# Side-chain swaps in a minibinder against HU beta

The target is the beta subunit of HU, a DNA-binding transcriptional regulator from Pseudomonadota.

Target sequence: MNKSELINAVADGANMTKADAGNAIDAVFAAITTAMKSGDDVRLVGFGTFSVSARPAREGRNPQTGKTLTIAASKSAKFTAGKSLKDTINGR

Starting minibinder: MSEEAFKIFGRIFMEVLQEYPNASFDEQAAIFRRKLREAMPGLSEEDLKNAAKFHKLVAKHLSS

Co-folded model of the target and the binder:
């Protein structure tokens, strides 16, 4: 399912125009992105949580010179499915 | 949530946006929280808090 197909499904399911469904979907993704960018998570009841996983900067050592160096922090986006979604996927 | 529960959630979500257009984002989120509690009494207060926060975020992006 691509974005256009999702828009059509929302428009049909919610009895709204495709233009209105498209605007709503864009606002949802923008809201999730903005929250995650600020380090916040998005907890959606009955579905799951969008969050950022972070590995802090740490000290390492250059094996050739013996000098300490900083290993850079990193961030990854993740989604953790809630119980309700997991149960639905498994036909429960 | 069931498909029917998600439809109820979405209906109330849009209802608050449409019927309270002059309310602040905080006021709309509070109205959404109250209506959702009434319609879905099995939700915890934590679930309701997160739903209200989500309404506020989406409403802000829709207005931009």

Nothing here has been measured: every structure and every outcome is a computed prediction.

## Candidate 1: F54V

Benchmarked against the starting design, the F54V variant ranks lower for predicted binding. Phe54, on the binder's third helix, rests against a hydrophobic patch formed by the target's Val28, Val42 and Leu44. Valine is also nonpolar but much shorter, so it probably cannot span that patch, although the variant has no reliable pose to confirm this. The starting design remains the current lead.

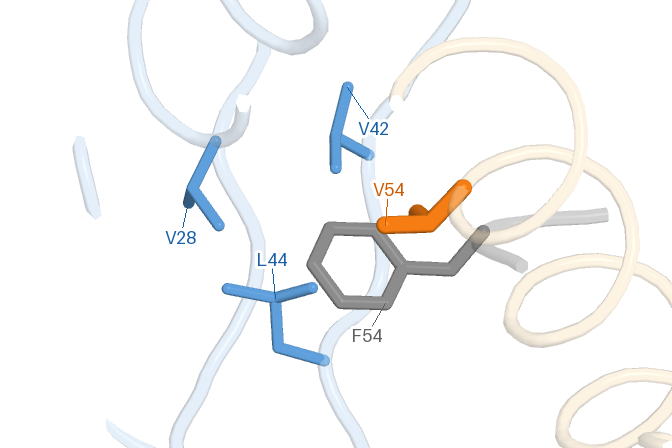
F54V, with the old side chain in gray, the new one in orange, and the target's Val28, Val42 and Leu44 in blue. Throughout, dashed lines are the polar contacts of just the one model drawn; the text follows the consensus of the predictions, so the two can differ.

## Candidate 2: E3M

Incorporating E3M is predicted to leave affinity about the same. Glu3, in the binder's N-terminal loop, has no lasting contact with the target. Methionine trades its charge for a flexible nonpolar chain, but the variant cannot be placed with confidence, so no new contact can be claimed. The swap is not kept.

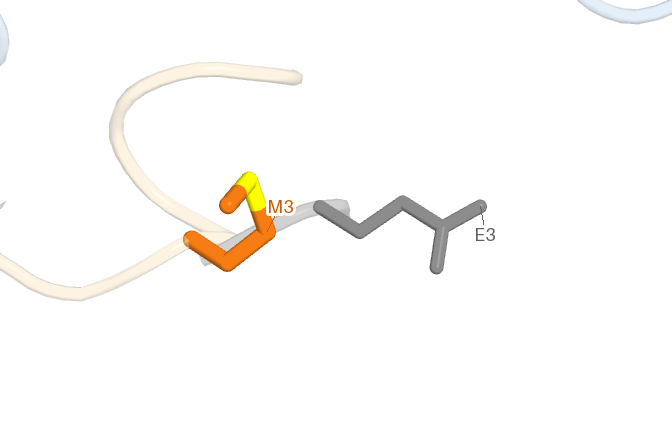
E3M, with no target residue near enough to draw.

## Candidate 3: S2G

The computed outcome of S2G is a complex of essentially unchanged stability. The binder's Ser2 lies in the same loop and also lacks a steady partner, which may be why removing its side chain costs little. The glycine variant's pose is uncertain, and the current lead stays.

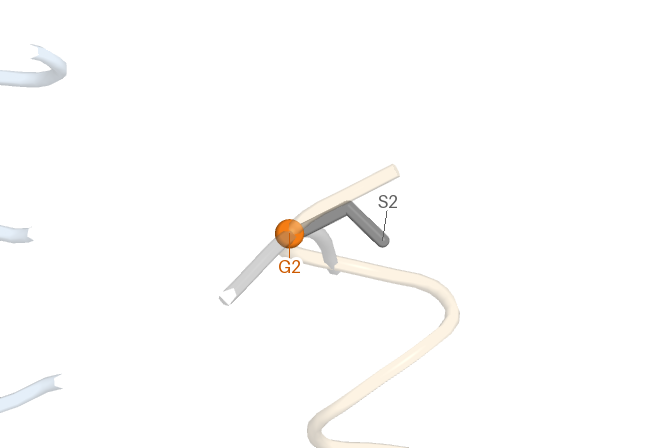
S2G laid onto the earlier design's pose, with no target residue close enough to show.

## Candidate 4: K53H

Against the current lead, K53H ranks about equally for predicted binding. Lys53, on the binder's third helix, forms a salt bridge with the target's Asp40. Histidine is shorter and mostly uncharged, so it is unlikely to reproduce that pairing, though its placement is unresolved. The tie suggests that the bridge contributes little in this design, and lysine is retained.

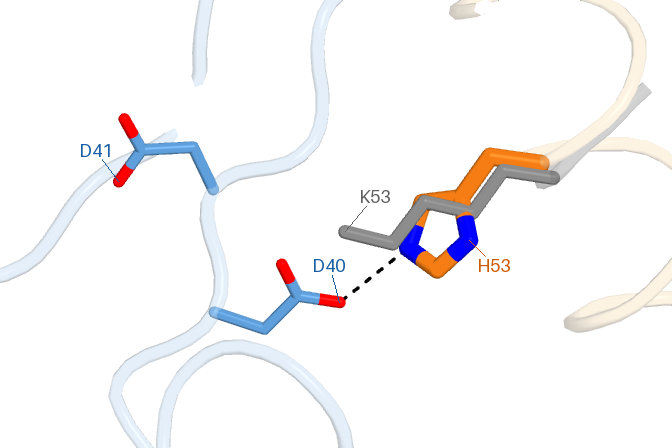
K53H beside the target's Asp40 and Asp41.

## Candidate 5: F6N

Incorporating F6N is expected to reduce affinity. Phe6, on the binder's first helix, lies against the target's Gly46. Glycine leaves its backbone exposed, offering a flat surface for an aromatic ring. The smaller, polar asparagine probably covers it poorly, but there is no dependable pose to check. Phe6 stays.

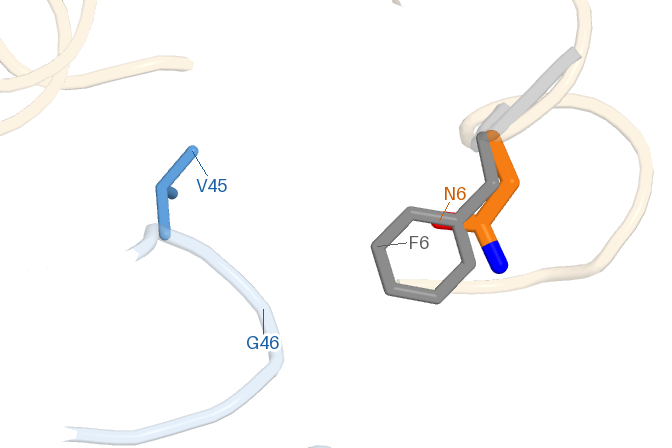
F6N laid onto the earlier design's pose, near the target's Val45 and Gly46.

## Candidate 6: S2G+F9Y

Together, S2G+F9Y greatly stabilize the modelled complex. Binder position 2 has no steady contact before or after. On the first helix, Phe9 only grazes the target's Val45, whereas Tyr9 settles against both Leu44 and Val45.

Other contacts shift too. The binder's Met40 and Leu43 now meet target Val45, and its Asp47 gains a salt bridge to target Arg43, while its Met1 lets go of target Val45, Gly46 and Ser84. Since S2G alone is neutral, tyrosine is the likelier cause, perhaps because its added hydroxyl changes how the ring sits, but the swaps could also cooperate. Both are carried into the new lead.

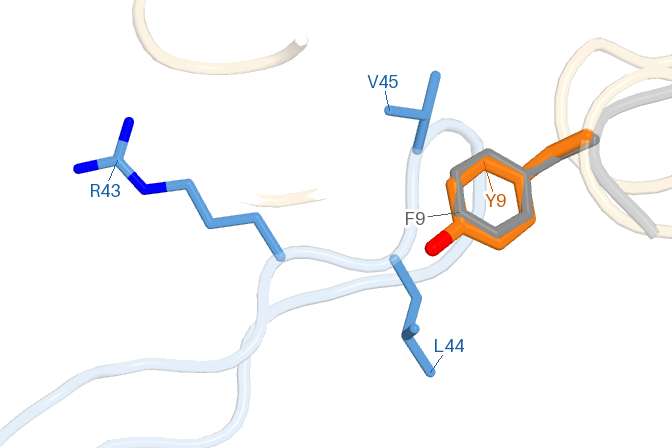
F9Y with the target's Arg43, Leu44 and Val45, the old binder laid onto the new pose.

## Candidate 7: E3M+A5T

Compared with the current lead, E3M+A5T ranks far lower for predicted binding. The binder's Glu3 has no regular partner, while Ala5, on its first helix, just brushes the target's Val45 and Gly46. Threonine's branched side chain might crowd that spot or weaken the helix. With no trustworthy pose, this candidate alone cannot separate the two swaps, and the pair is dropped.

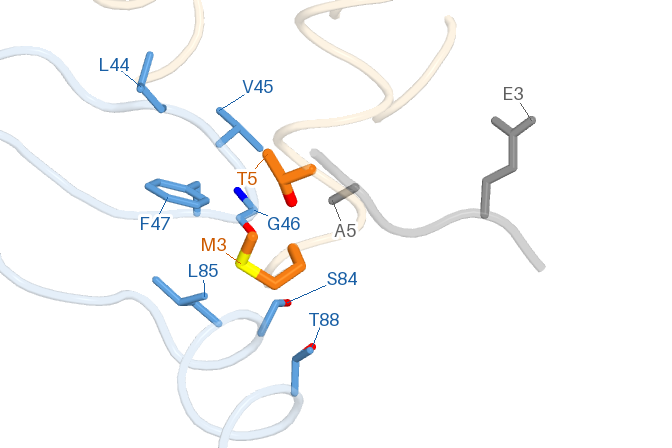
E3M+A5T laid onto the earlier design's pose, with target residues including Val45, Gly46, Phe47 and Leu85.

## Candidate 8: E3M+L43G

Incorporating E3M+L43G is predicted to reduce affinity sharply. Unlike the unengaged Glu3, the binder's Leu43 touches the target, leaning on its Val45 from the loop before the binder's third helix. Glycine would remove that nonpolar contact and loosen the loop. This is only a plausible explanation, since two residues change and the pose is uncertain. The current lead stands.

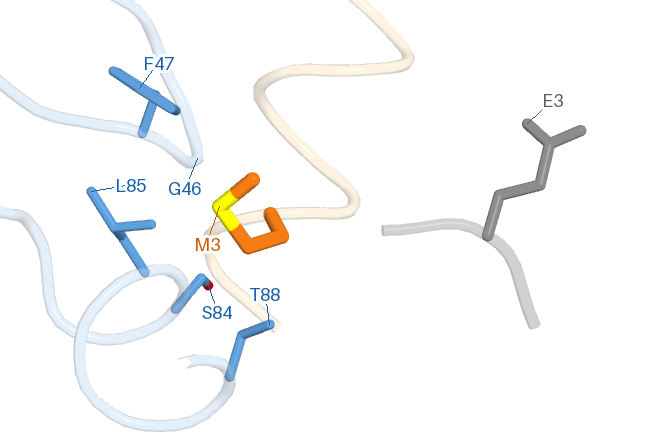
E3M from this pair, laid onto the earlier design's pose near the target's Phe47, Ser84 and Leu85.

## Candidate 9: E3M

On its own, E3M now stabilizes the predicted complex. Where Glu3 makes no steady contact, the binder's Met3 nestles against the target's Phe47, Ser84 and Leu85, a largely nonpolar site that should suit methionine better than a carboxylate. Binder Lys53 also regains its salt bridge to target Asp40, while binder Asn50 loses a hydrogen bond to target Asp41. E3M joins the current lead.

The same swap is neutral in the starting design, so its value appears to depend on S2G+F9Y. The result also points to A5T and L43G as the likely liabilities in the two preceding pairs.

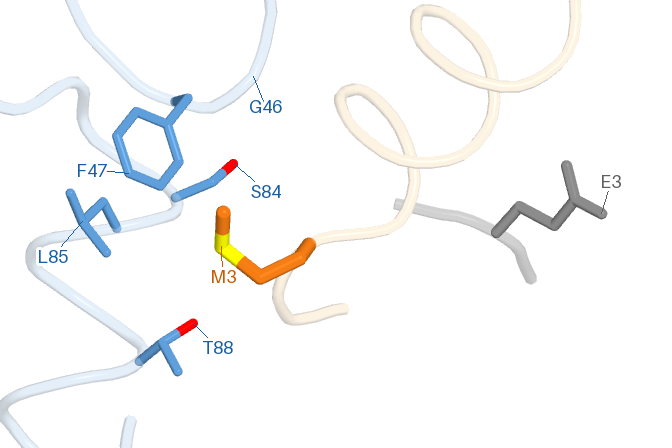
E3M with the target's Gly46, Phe47, Ser84, Leu85 and Thr88, the old binder laid onto the new pose.

## Candidate 10: A5T+K35R

Benchmarked against the current lead, A5T+K35R ranks far lower for computed binding. The binder's Ala5 lightly touches target Val45 and Gly46, while Lys35, on the binder's second helix, has no stable contact. The variant yields no credible pose. Because arginine preserves lysine's charge, suspicion falls more on threonine, though neither swap is isolated. Neither is kept.

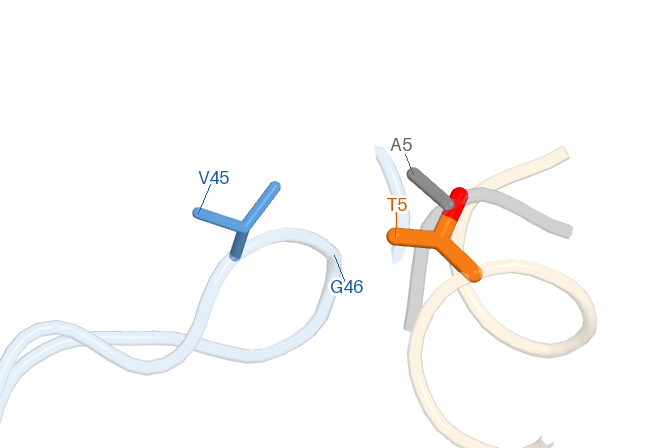
A5T next to the target's Val45 and Gly46.

## Candidate 11: K60E

Incorporating K60E is not expected to alter affinity appreciably. Position 60 is on the binder's third helix, but neither lysine nor glutamate engages the target from there. That probably explains why even a charge reversal is tolerated. The current lead keeps Lys60.

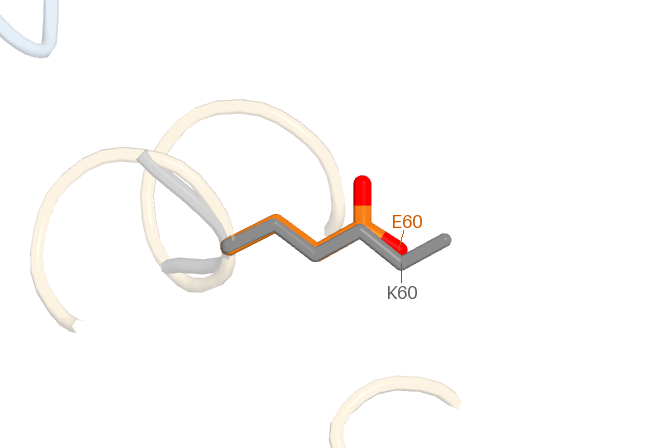
K60E, with no target residue within drawing distance.

## Candidate 12: M3F

The predicted outcome of M3F is a strongly destabilized complex. The binder's Met3 contacts target Phe47, Ser84 and Leu85; Phe3 keeps Phe47 and Leu85 but exchanges Ser84 for Thr88. That modest change does not explain so large a loss. A rigid ring may simply fit less well than a chain that can bend to the surface, and Met3 stays.

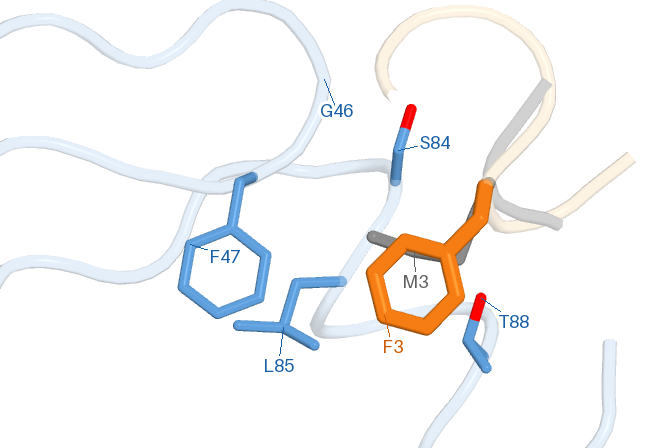
M3F among the target's Phe47, Ser84, Leu85 and Thr88.

## Candidate 13: F25P

Set against the current lead, F25P ranks lower for predicted binding. Neither residue has a steady target contact from this site on the binder's second helix, yet the interface shifts. The binder's Val58 gains contacts with target Ala27 and Val28, and its Leu62 with target Asn23. Meanwhile, binder Met40 leaves target Val45, binder Asp47 loses its bridge to target Arg43, and binder Asn50 loses its hydrogen bond to the backbone of target Asp41. Proline restricts the backbone and may change how the helices sit together. It is not adopted.

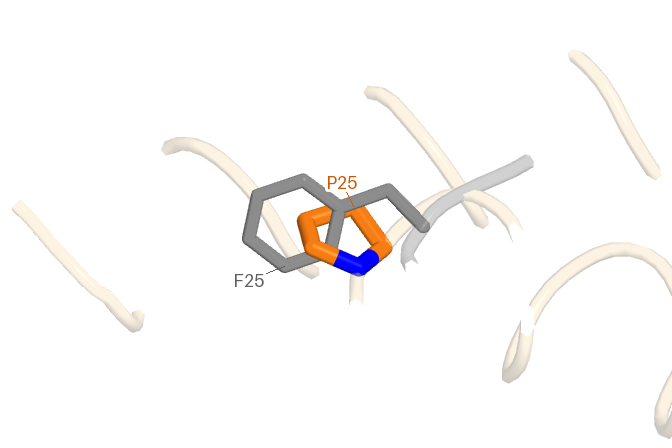
F25P, with no target residue close enough to appear.

## Candidate 14: N50D

Incorporating N50D is predicted to cut affinity severely. Asn50, on the binder's third helix, hydrogen-bonds to the backbone of target Asp41 and Arg43 and rests against Arg43. Asp50 forms a salt bridge with that arginine instead, but the binder's Glu46 and Asp47 both lose their hold on it.

Aspartate lacks asparagine's hydrogen-bond donor and adds charge to an already acidic stretch. The new bridge therefore seems to displace more useful interactions, and the swap is rejected.

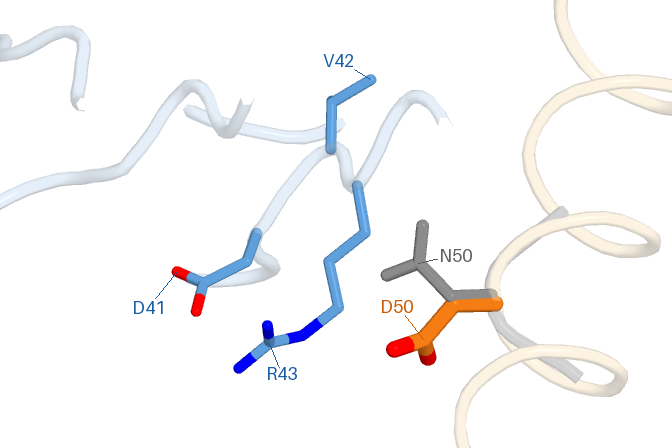
N50D facing the target's Asp41, Val42 and Arg43.

## Candidate 15: A5T+L43G

In combination, A5T+L43G greatly destabilize the computed complex. The binder's Ala5 skims target Val45 and Gly46, and its Leu43 presses on the same valine, so both swaps could disturb the fit around one target loop. The variant cannot be positioned reliably, and the loss cannot be divided between the swaps. The current lead is unchanged.

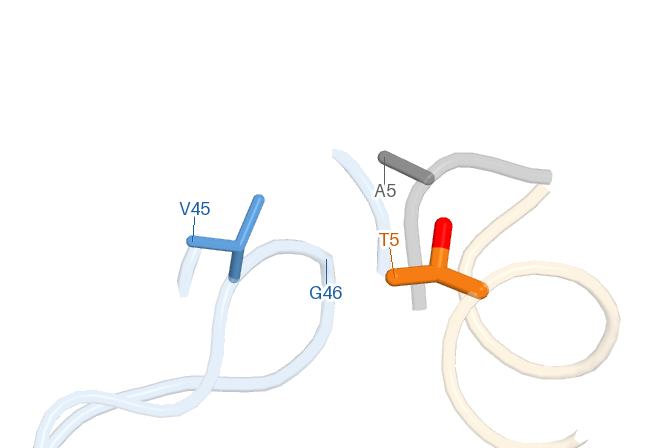
A5T from this pair, with the target's Val45 and Gly46.

## Candidate 16: H61L

Relative to the current lead, H61L ranks far lower for predicted binding. His61, near the end of the binder's third helix, lies over the target's Ala27, Ala30 and Ala31 and hydrogen-bonds to its Thr34. Leucine can offer neither a flat ring nor that hydrogen bond. Either loss could matter, though the variant's pose is too uncertain to tell. His61 stays.

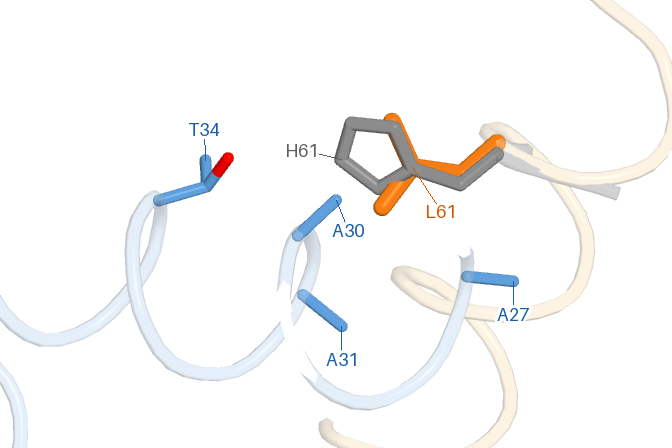
H61L against the target's Ala27, Ala30, Ala31 and Thr34.

## Candidate 17: N50S

Incorporating N50S is expected to boost affinity. Like asparagine, the binder's Ser50 hydrogen-bonds to the backbone of target Asp41 and Arg43 and sits against Arg43. Nearby, binder Asp47 now touches target Val45, and binder Lys53 adds a hydrogen bond to target Ser38 and packing against target Asp40. A salt bridge from binder Glu46 to target Arg43 is lost.

Serine seems to do the same polar job in less space, perhaps letting its neighbours approach more closely. N50S is carried forward.

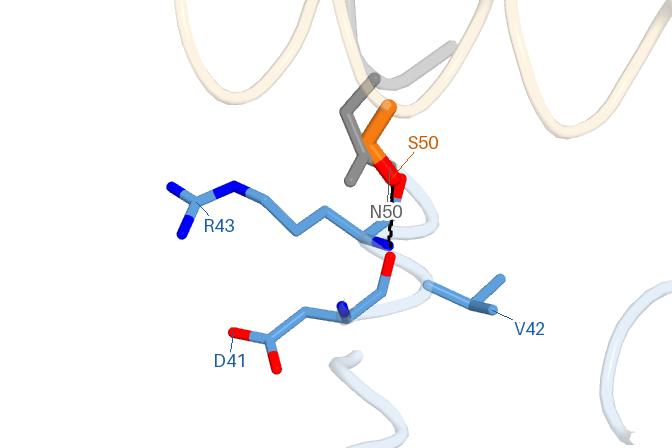
N50S alongside the target's Asp41, Val42 and Arg43.

## Candidate 18: L43F

The modelled outcome of L43F is a less stable complex. Both leucine and phenylalanine reach the target's Val45 from this binder loop. With the ring present, however, binder Tyr9 loses contact with target Leu44, and binder Lys53 loses its hydrogen bond to target Ser38 and its packing against target Asp40. The extra bulk may nudge the binder out of place, and Leu43 is retained.

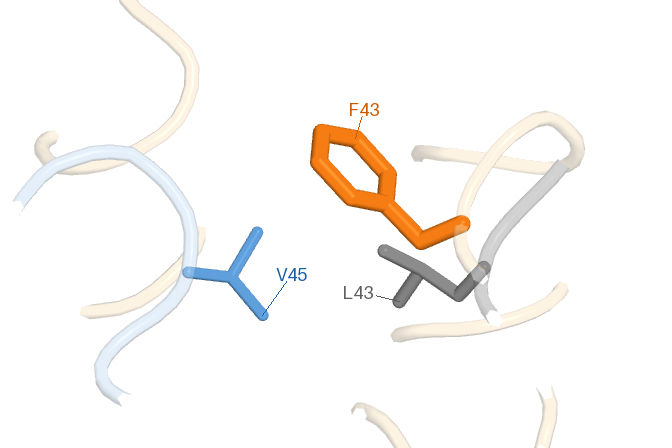
L43F beside the target's Val45.

## The final design

The best design overall is candidate 17, which carries S2G+E3M+F9Y+N50S. It ranks far above the starting design for predicted binding, and its interface is modelled with confidence.

Final sequence: MGMEAFKIYGRIFMEVLQEYPNASFDEQAAIFRRKLREAMPGLSEEDLKSAAKFHKLVAKHLSS

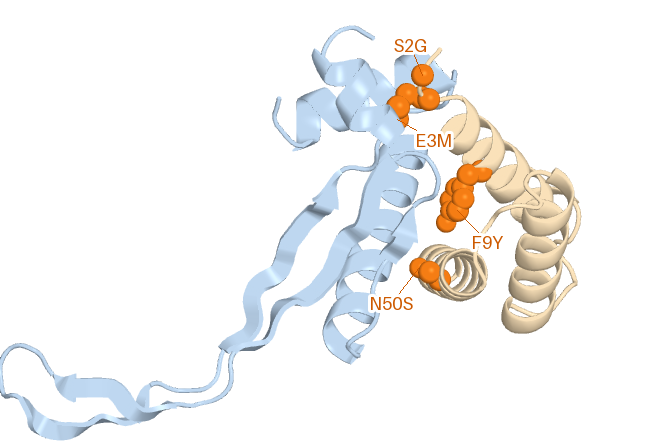
The whole final complex, with the target in pale blue, the binder in pale orange, and side chains that differ from the start as orange spheres.

## What this target wants from a binder

The predictions favor close nonpolar packing around the target's stretch from Leu44 to Phe47. The binder supplies it with aromatic rings at Phe6 and Tyr9 and with Met40 and Leu43 against target Val45. Once Gly2 and Tyr9 are present, a flexible methionine at binder position 3 suits the target's Phe47, Ser84 and Leu85 better than glutamate or phenylalanine does.

Along the binder's third helix, the predictions favor a large hydrophobic residue at 54, facing target Ala31, Val42 and Leu44, and a histidine at 61 that can both cover the target's alanines and bond to its Thr34. Position 50 does best with a small, neutral hydrogen-bonding side chain directed at the target's backbone. On either side, binder Asp47 and Lys53 pair with target Arg43 and Asp40 respectively, although histidine is tolerated at 53 in the starting design.

Changes to avoid in the binder are valine at 54, asparagine at 6, leucine at 61, a negative charge at 50, phenylalanine at 3 or 43, and proline at 25. Threonine at 5 and glycine at 43 are also suspect: neither is tested alone, but every candidate carrying either is predicted to bind far more weakly.